The target is a TonB family protein from Gammaproteobacteria.

Target sequence: MIEFLLAANLVTYLNNPKYEVESCSVTPFELVTVTDPMWPTDTFELEGEVNLRAYVDSAGTVISSDIVTSTPLRIFDRAAKRALAKWKFNKSEANERCFNVKFKFELSD

Starting binder sequence: MSEEERRFRAEIRALARRAEETGDYAEPLRLADAALRRYFRETGQTQPLFAYRRRPDGSLLTDEEYAAQ

Here is the predicted structure of the unmutated complex.
Amino acid sequence: MIEFLLAANLVTYLNNPKYEVESCSVTPFELVTVTDPMWPTDTFELEGEVNLRAYVDSAGTVISSDIVTSTPLRIFDRAAKRALAKWKFNKSEANERCFNVKFKFELSD
Amino acid sequence: MSEEERRFRAEIRALARRAEETGDYAEPLRLADAALRRYFRETGQTQPLFAYRRRPDGSLLTDEEYAAQ
């Protein structure tokens, strides 16, 4: 019970500090598979952040996502969406769940 | 911030300035990609990978592999 409430009420950091995940409706969840985004080519940008809204089916599959905000614009968007498309959440009776997902693109160190 | 990161950031900023000043983006962007790849290698970072459909060891990652795994 407490684990579910903490997951629902806290931004969960699975790997420091690349990902933040929060349920849209304050419901418990678990991440089963998390894939790191690939770094985009053809840019001088060295850091960024992409906030997405993910929609997840009952099997835990990410079925679609929308870019909510990104900084800088467009540079990291595709990398974030591609990585998120490979994620798996826990199975659920709900046919569609919503999650806010933040990817941080940072140089490690 | 490490010394390696500081130098790397300065290198990228210089390339960006050169591109803006000359209007030629191709060579500075190519050099920026090479510099980023070098930085990850020298600092031991395995993630993130470039979006060239390649792993850090240079092997080719297919669209299916990226999407599936």
């Amino acid at each position: 019970m407490i684990e579910f409430l903490l997951a629902a009420n806290l931004v969960t950091y699975l790997n420091n500090p690349k990902y933040e995940v929060e349920s849209c409706s304050v419901t418990p969840f678990e991440l089963v598979t998390v894939t790191d985004p690939m770094w985009p080519t053809d840019t001088f940008e060295l850091e960024g952040e992409v906030n997405l809204r993910a929609y997840v089916d009952s099997a835990g599959t990410v079925i679609s996502s929308d870019i909510v905000t990104s900084t800088p614009l467009r540079i990291f968007d595709r990398a974030a969406k591609r990585a998120l498309a490979k994620w798996k959440f826990n199975k659920s009776e709900a046919n569609e769940r919503c999650f806010n997902v933040k990817f941080k693109f940072e140089l490690s160190d | 911030m490490s010394e390696e990161e500081r130098r790397f950031r300065a290198e990228i900023r210089a390339l960006a300035r050169r591109a803006e000043e000359t209007g030629d983006y191709a060579e500075p962007l190519r050099l920026a990609d090479a510099a980023l790849r070098r930085y990850f290698r020298e600092t031991g970072q395995t993630q993130p990978l470039f979006a060239y459909r390649r792993r850090p060891d240079g092997s080719l990652l297919t669209d299916e592999e990226y999407a599936a795994q």

All the structures and binding effects that follow came from computation, and none was measured.

The first candidate made two substitutions in the binder's second helix, P28S and F40S. With them, the predicted complex seemed far more loosely bound than that of the parent, meaning the best design so far. P28 had rested against the target's F44, and F40 against its W39 and L107. The candidate could not be placed reliably, perhaps because small, polar serines left those hydrophobic side chains uncovered.

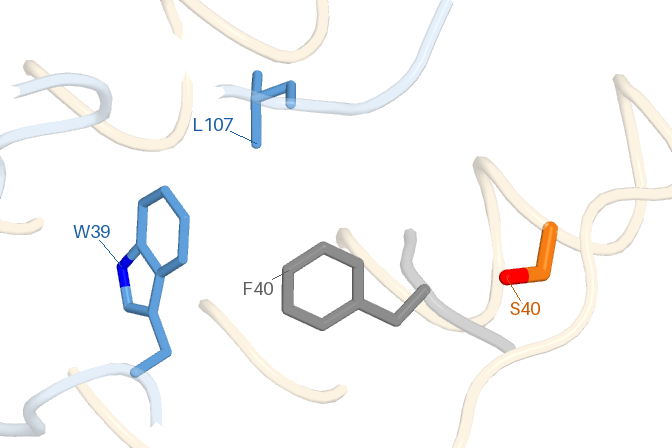
F40S is shown on the parent's pose near W39 and L107, with the old side chain gray, the new one orange and target residues blue. In every panel, a dashed line is a polar contact in that particular model; the text goes by what most predictions agree on, which may be fewer bonds.

Next came F50Y, in the binder's strand, and predicted affinity stayed level with the parent's. F50 had only grazed the target's M38 and T41. In a shifted pose, the tyrosine met M38, R78 and R82 and hydrogen-bonded to R82, while its backbone paired with W39 and T41. These extra contacts brought no clear gain, so we kept the parent.

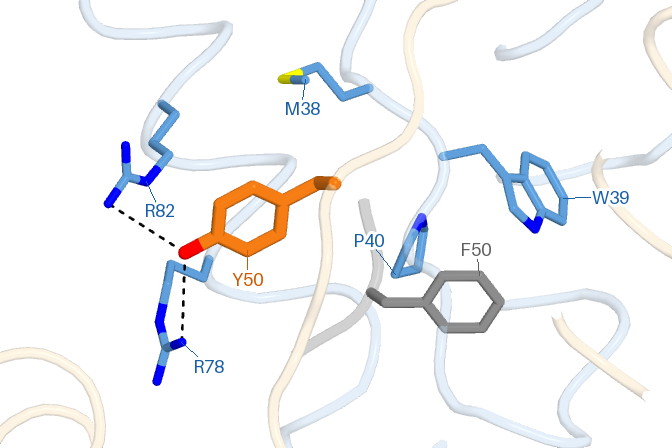
F50Y is shown in the new pose with the target's M38, W39, P40, R78 and R82.

A candidate combining F8I, Y39L and E65D was predicted to bind less avidly than the parent. F8, in the first helix, had lain against the target's L46 and L107, and Y39, in the second, against L107; E65 had no lasting contact. No trustworthy pose emerged. Smaller aliphatic side chains may have covered the leucines less well than the rings did.

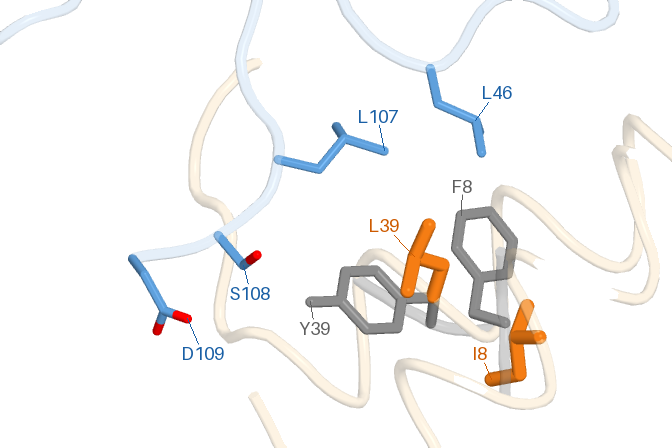
Y39L and F8I are shown with the target's L46, L107, S108 and D109.

Once R9M was made in the first helix, the modelled interaction was severely undermined. The arginine had done two jobs, leaning on the target's L46 and L107 and forming a salt bridge with E47. Methionine offers a greasy chain but no charge, so the missing bridge was a likely cause, although the candidate's pose was too uncertain to confirm it.

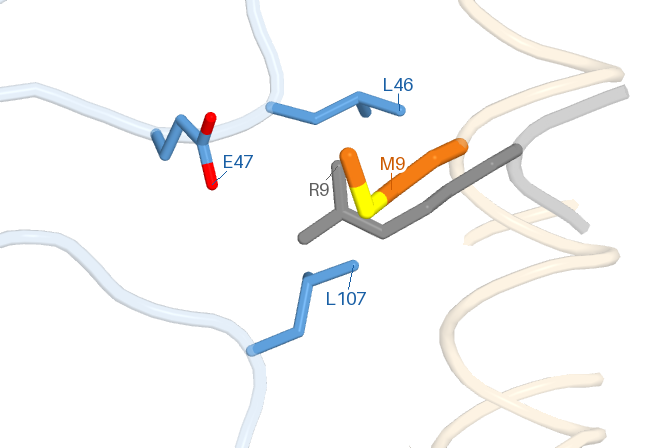
R9M is shown on the parent's pose with the target's L46, E47 and L107.

With D63G, in the binder's third helix, the predicted complex seemed more loosely bound. The aspartate's salt bridge to the target's R82 disappeared and the pose moved, leaving glycine just brushing F29. Losing the charge probably mattered, and glycine can also destabilize a helix. We still had the starting design as parent.

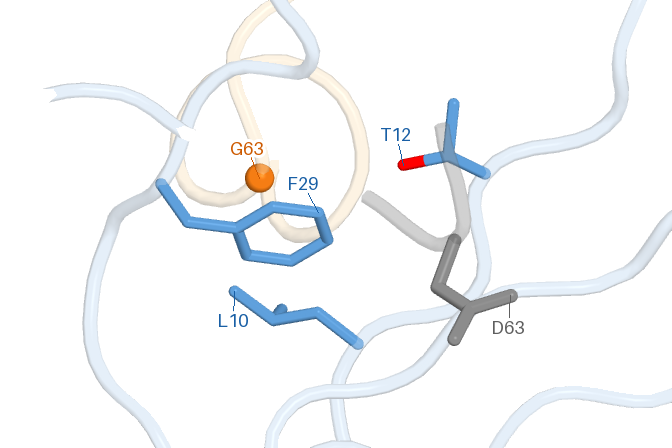
D63G is shown in the new pose with the target's L10, T12 and F29.

For the F50E candidate, predicted affinity rose. The pose shifted, and where phenylalanine had made only glancing contact, glutamate lay against the target's M38, paired its backbone with W39 and T41, and formed a salt bridge with R82. Tyrosine had made the same backbone pairing without a gain, which suggested that the negative charge made the difference. This became the parent.

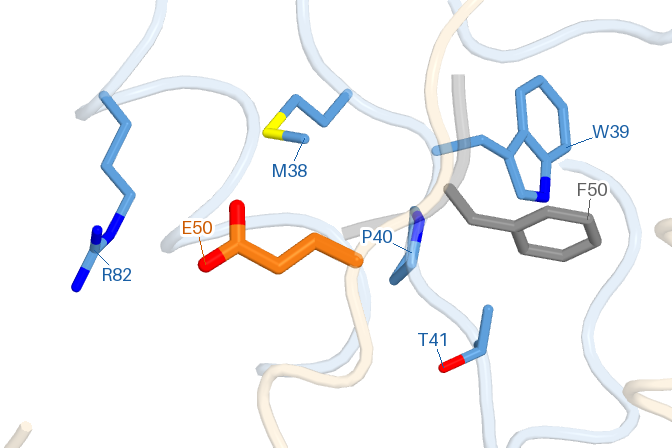
F50E is shown with the target's M38, W39, P40, T41 and R82.

The candidate carrying F8S and D63M was predicted to bind much less avidly than this parent. It gave up both the ring that covered the target's L46 and L107 and the aspartate that now bridged to R74. No dependable pose was found, and either loss could have been responsible.

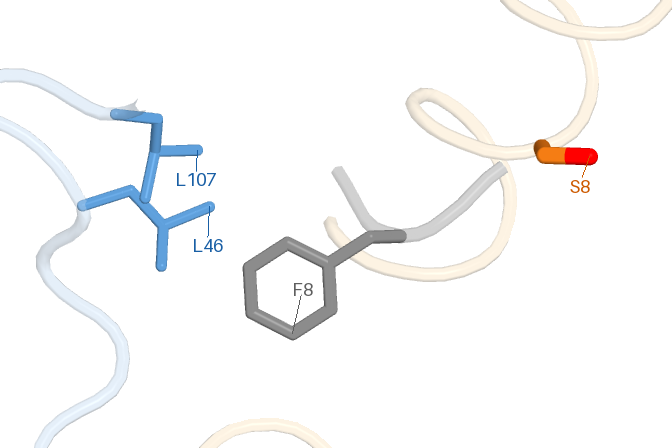
F8S is shown on the parent's pose with the target's L46 and L107.

Once F40L, E50Q and L60A were made, the computed interaction was greatly weakened. The binder shifted, and leucine 40 only skimmed the target's L107, whereas phenylalanine had sat against W39. Neutral Q50 kept neither the R82 salt bridge nor the backbone pairing, and A60, in a loop, lost contact with D42. The strand seemed to have come away, though no single substitution could be blamed.

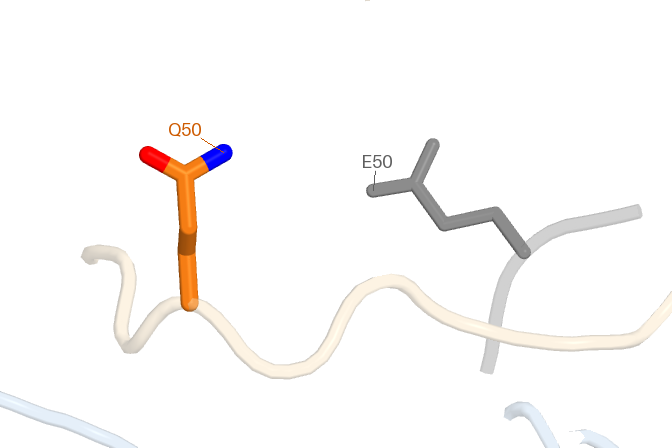
E50Q is shown in the new pose, with no target residue near enough to be drawn.

With R9M and A19L together, the predicted complex seemed far looser, and its arrangement was uncertain. The binder's A19 had touched the target's F44, where leucine might have been too bulky. But R9M, which removed the bridge to E47, had been very costly alone, so we learned little about position 19.

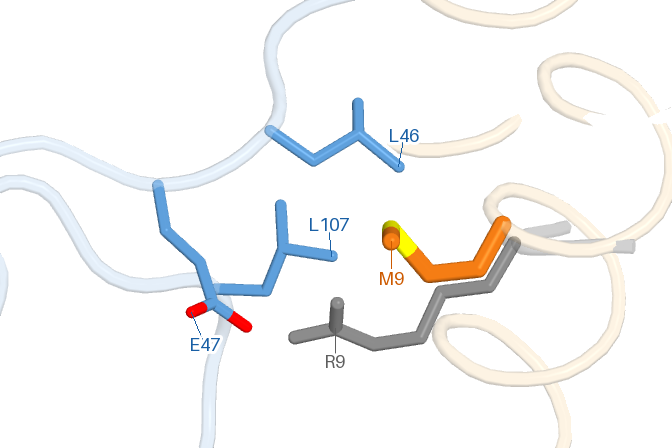
R9M is shown on the parent's pose beside the target's L46, E47 and L107.

For the candidate with A16G, D33S and R53P, predicted affinity went up. In the second helix, D33 had touched the target's T41 and, in the starting design, sat close to the like charge of D42. Serine instead hydrogen-bonded to both the backbone and side chain of D42. G16 loosened its contact with F44, and P53 gave up faint contacts with D42 and I75. Serine offered the most plausible explanation, but it was never tested alone. All three were carried forward.

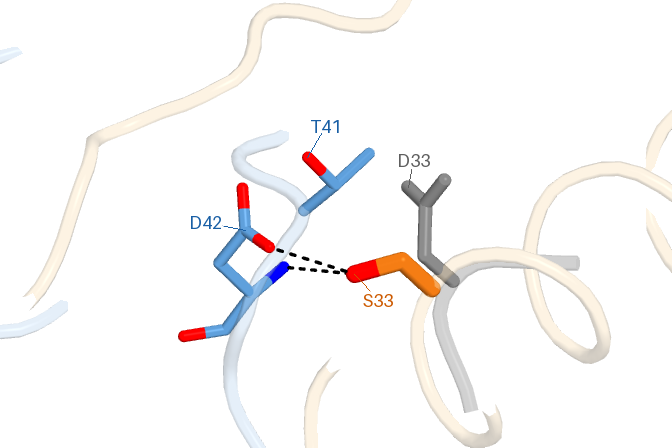
D33S is shown with the target's T41 and D42.

The E5L and L60Q candidate was predicted to bind more avidly than its parent. In the first helix, leucine 5 gave up glutamate's hydrogen bond to the target's S108 but stayed against L107, a natural hydrophobic partner. Nearby, the binder's S2 gained contact with D109, and its F40 with L107. Q60 only brushed R74, whereas leucine had by then lain against R74 and I75. The gain may have come from a snugger fit around L107, and we carried both substitutions forward.

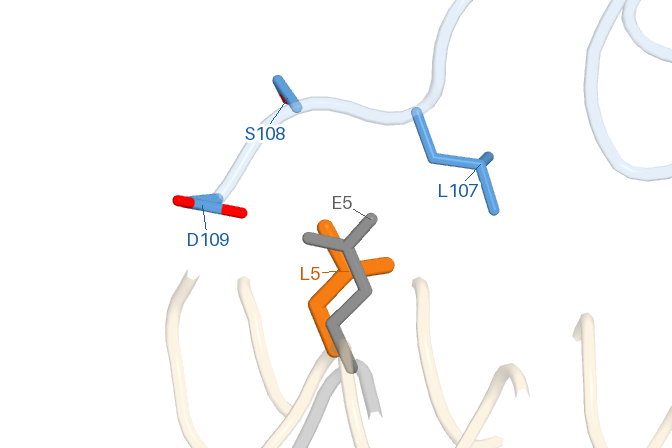
E5L is shown with the target's L107, S108 and D109.

Once P53D was made, in the loop after the binder's strand, the modelled interaction was weakened. Proline had hardly reached the target's R78, whereas aspartate formed a salt bridge with it, so the contacts did not readily explain the result. The binder's Y52 did lose contact with R74, and proline's rigidity may have helped to hold this loop.

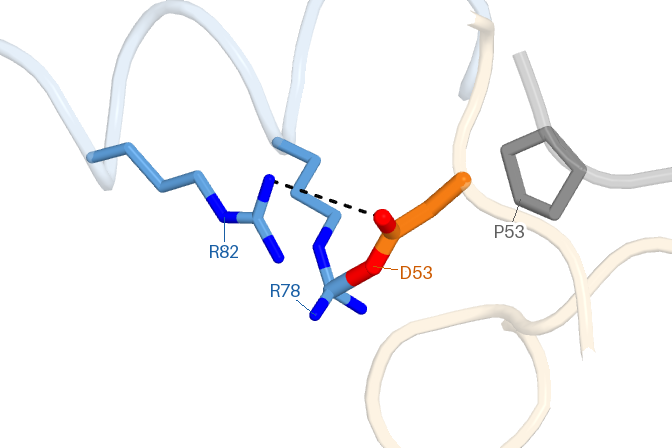
P53D is shown with the target's R78 and R82.

With Q69Y, at the binder's C-terminus, the predicted complex seemed just as tightly bound. Tyrosine settled against the target's R78, which glutamine had only grazed. A contact at a mobile chain end may be worth little, and the parent stayed.

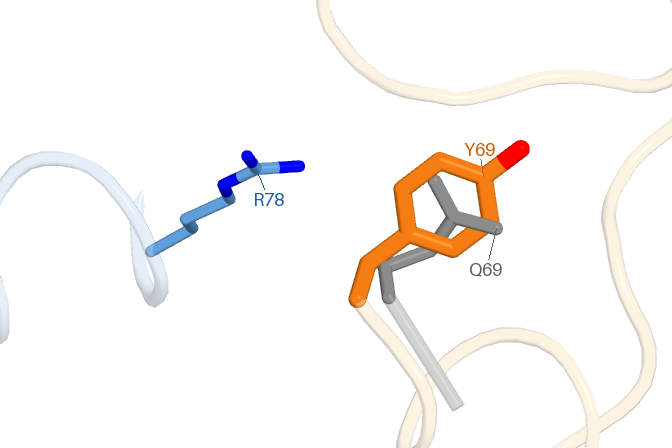
Q69Y is shown with the target's R78.

For the candidate with F8I, Y25M and L61E, predicted affinity fell sharply. Isoleucine 8 lost the ring's hold on the target's L46 and L107, while M25 still touched F44. In a loop, E61 traded a backbone hydrogen bond to R74 for a salt bridge with R78, and elsewhere the binder's S33 lost its bonds to D42. Every candidate that replaced F8 had fared worse, though each carried other substitutions too.

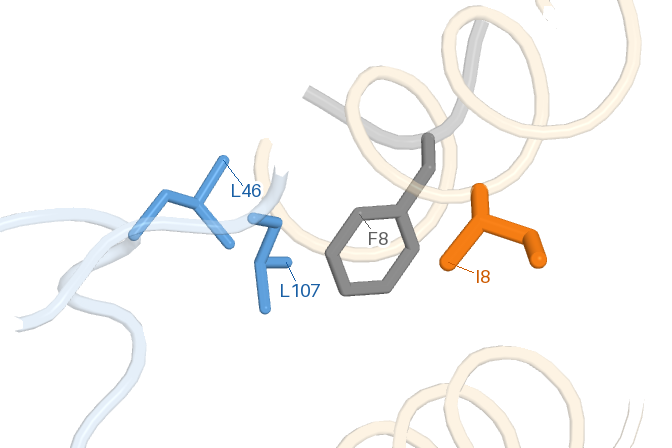
F8I is shown with the target's L46 and L107.

The A19L and E50K candidate was predicted to bind far less avidly, and it had no reliable pose. In the parent, E50 bridged to both R78 and R82 of the target, so lysine would probably have been repelled. Leucine 19 may also have crowded F44, but its effect again could not be separated.

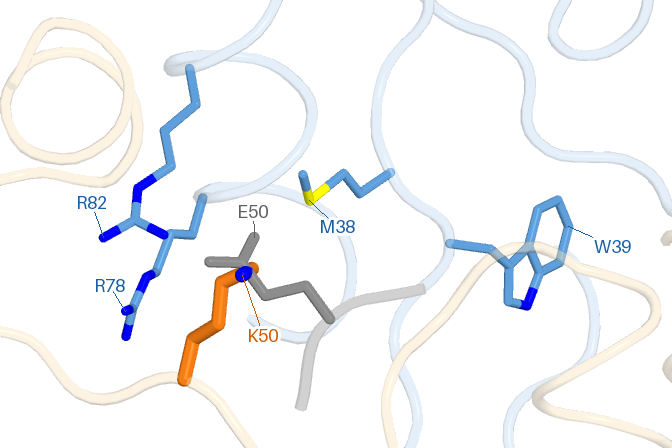
E50K is shown on the parent's pose with the target's M38, W39, R78 and R82.

Once R9M and S33H were made, the computed interaction was badly undermined. In a shifted pose, M9 still touched the target's L46 but had no bridge to E47, and the binder's F8 slipped off L46. Histidine 33 lay against T41 without serine's hydrogen bonds to D42. R9M could have accounted for the loss by itself, so histidine's share was unclear.

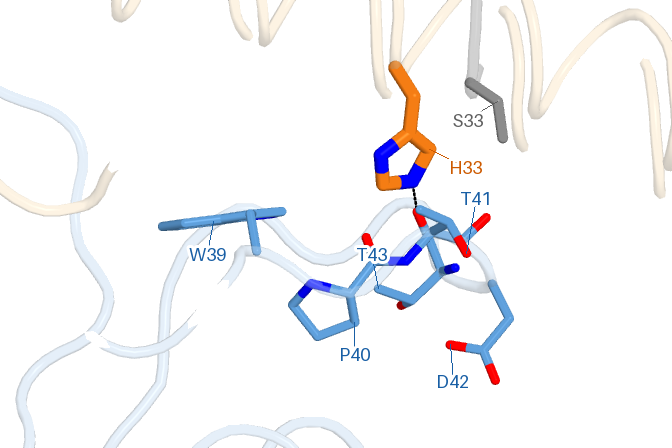
S33H is shown with the target's W39, P40, T41, D42 and T43.

The best design overall therefore carried E5L, A16G, D33S, F50E, R53P and L60Q. It was predicted to bind far better than the starting design, with a confidently modelled interface.

Final binder sequence: MSEELRRFRAEIRALGRRAEETGDYAEPLRLASAALRRYFRETGQTQPLEAYPRRPDGSQLTDEEYAAQ

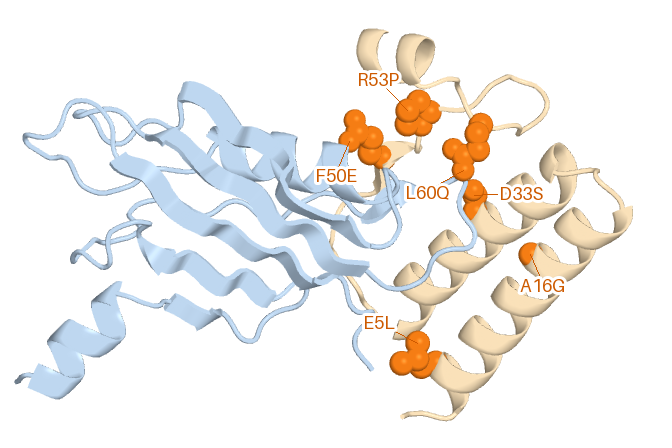
The final complex is shown with the target pale blue, the binder pale orange and the side chains that differ from the start as orange spheres.

So what did this target want from a binder? The predictions favored hydrophobic cover from the first two helices. The binder's I12, L15, A19, Y25, P28, L29 and A32 surrounded the target's F44, while L5, F8 and F40 covered L107, with F8 also reaching L46 and F40 reaching W39. Designs that kept the aromatic rings at 8 and 40 fared best, although those positions were only ever changed alongside others.

Around that core, the predictions favored arginine at binder position 9 facing the target's E47, glutamate at 50 facing R78 and R82 from a strand paired with W39 and T41, and aspartate at 63 near R74. With less certainty, they favored a small, neutral hydrogen-bonding residue at 33 beside D42, and they preferred proline to aspartate at 53. They argued against removing or reversing the charges at 9, 50 and 63, against shrinking the hydrophobic anchors, and against assuming that one more contact, even a salt bridge, would help.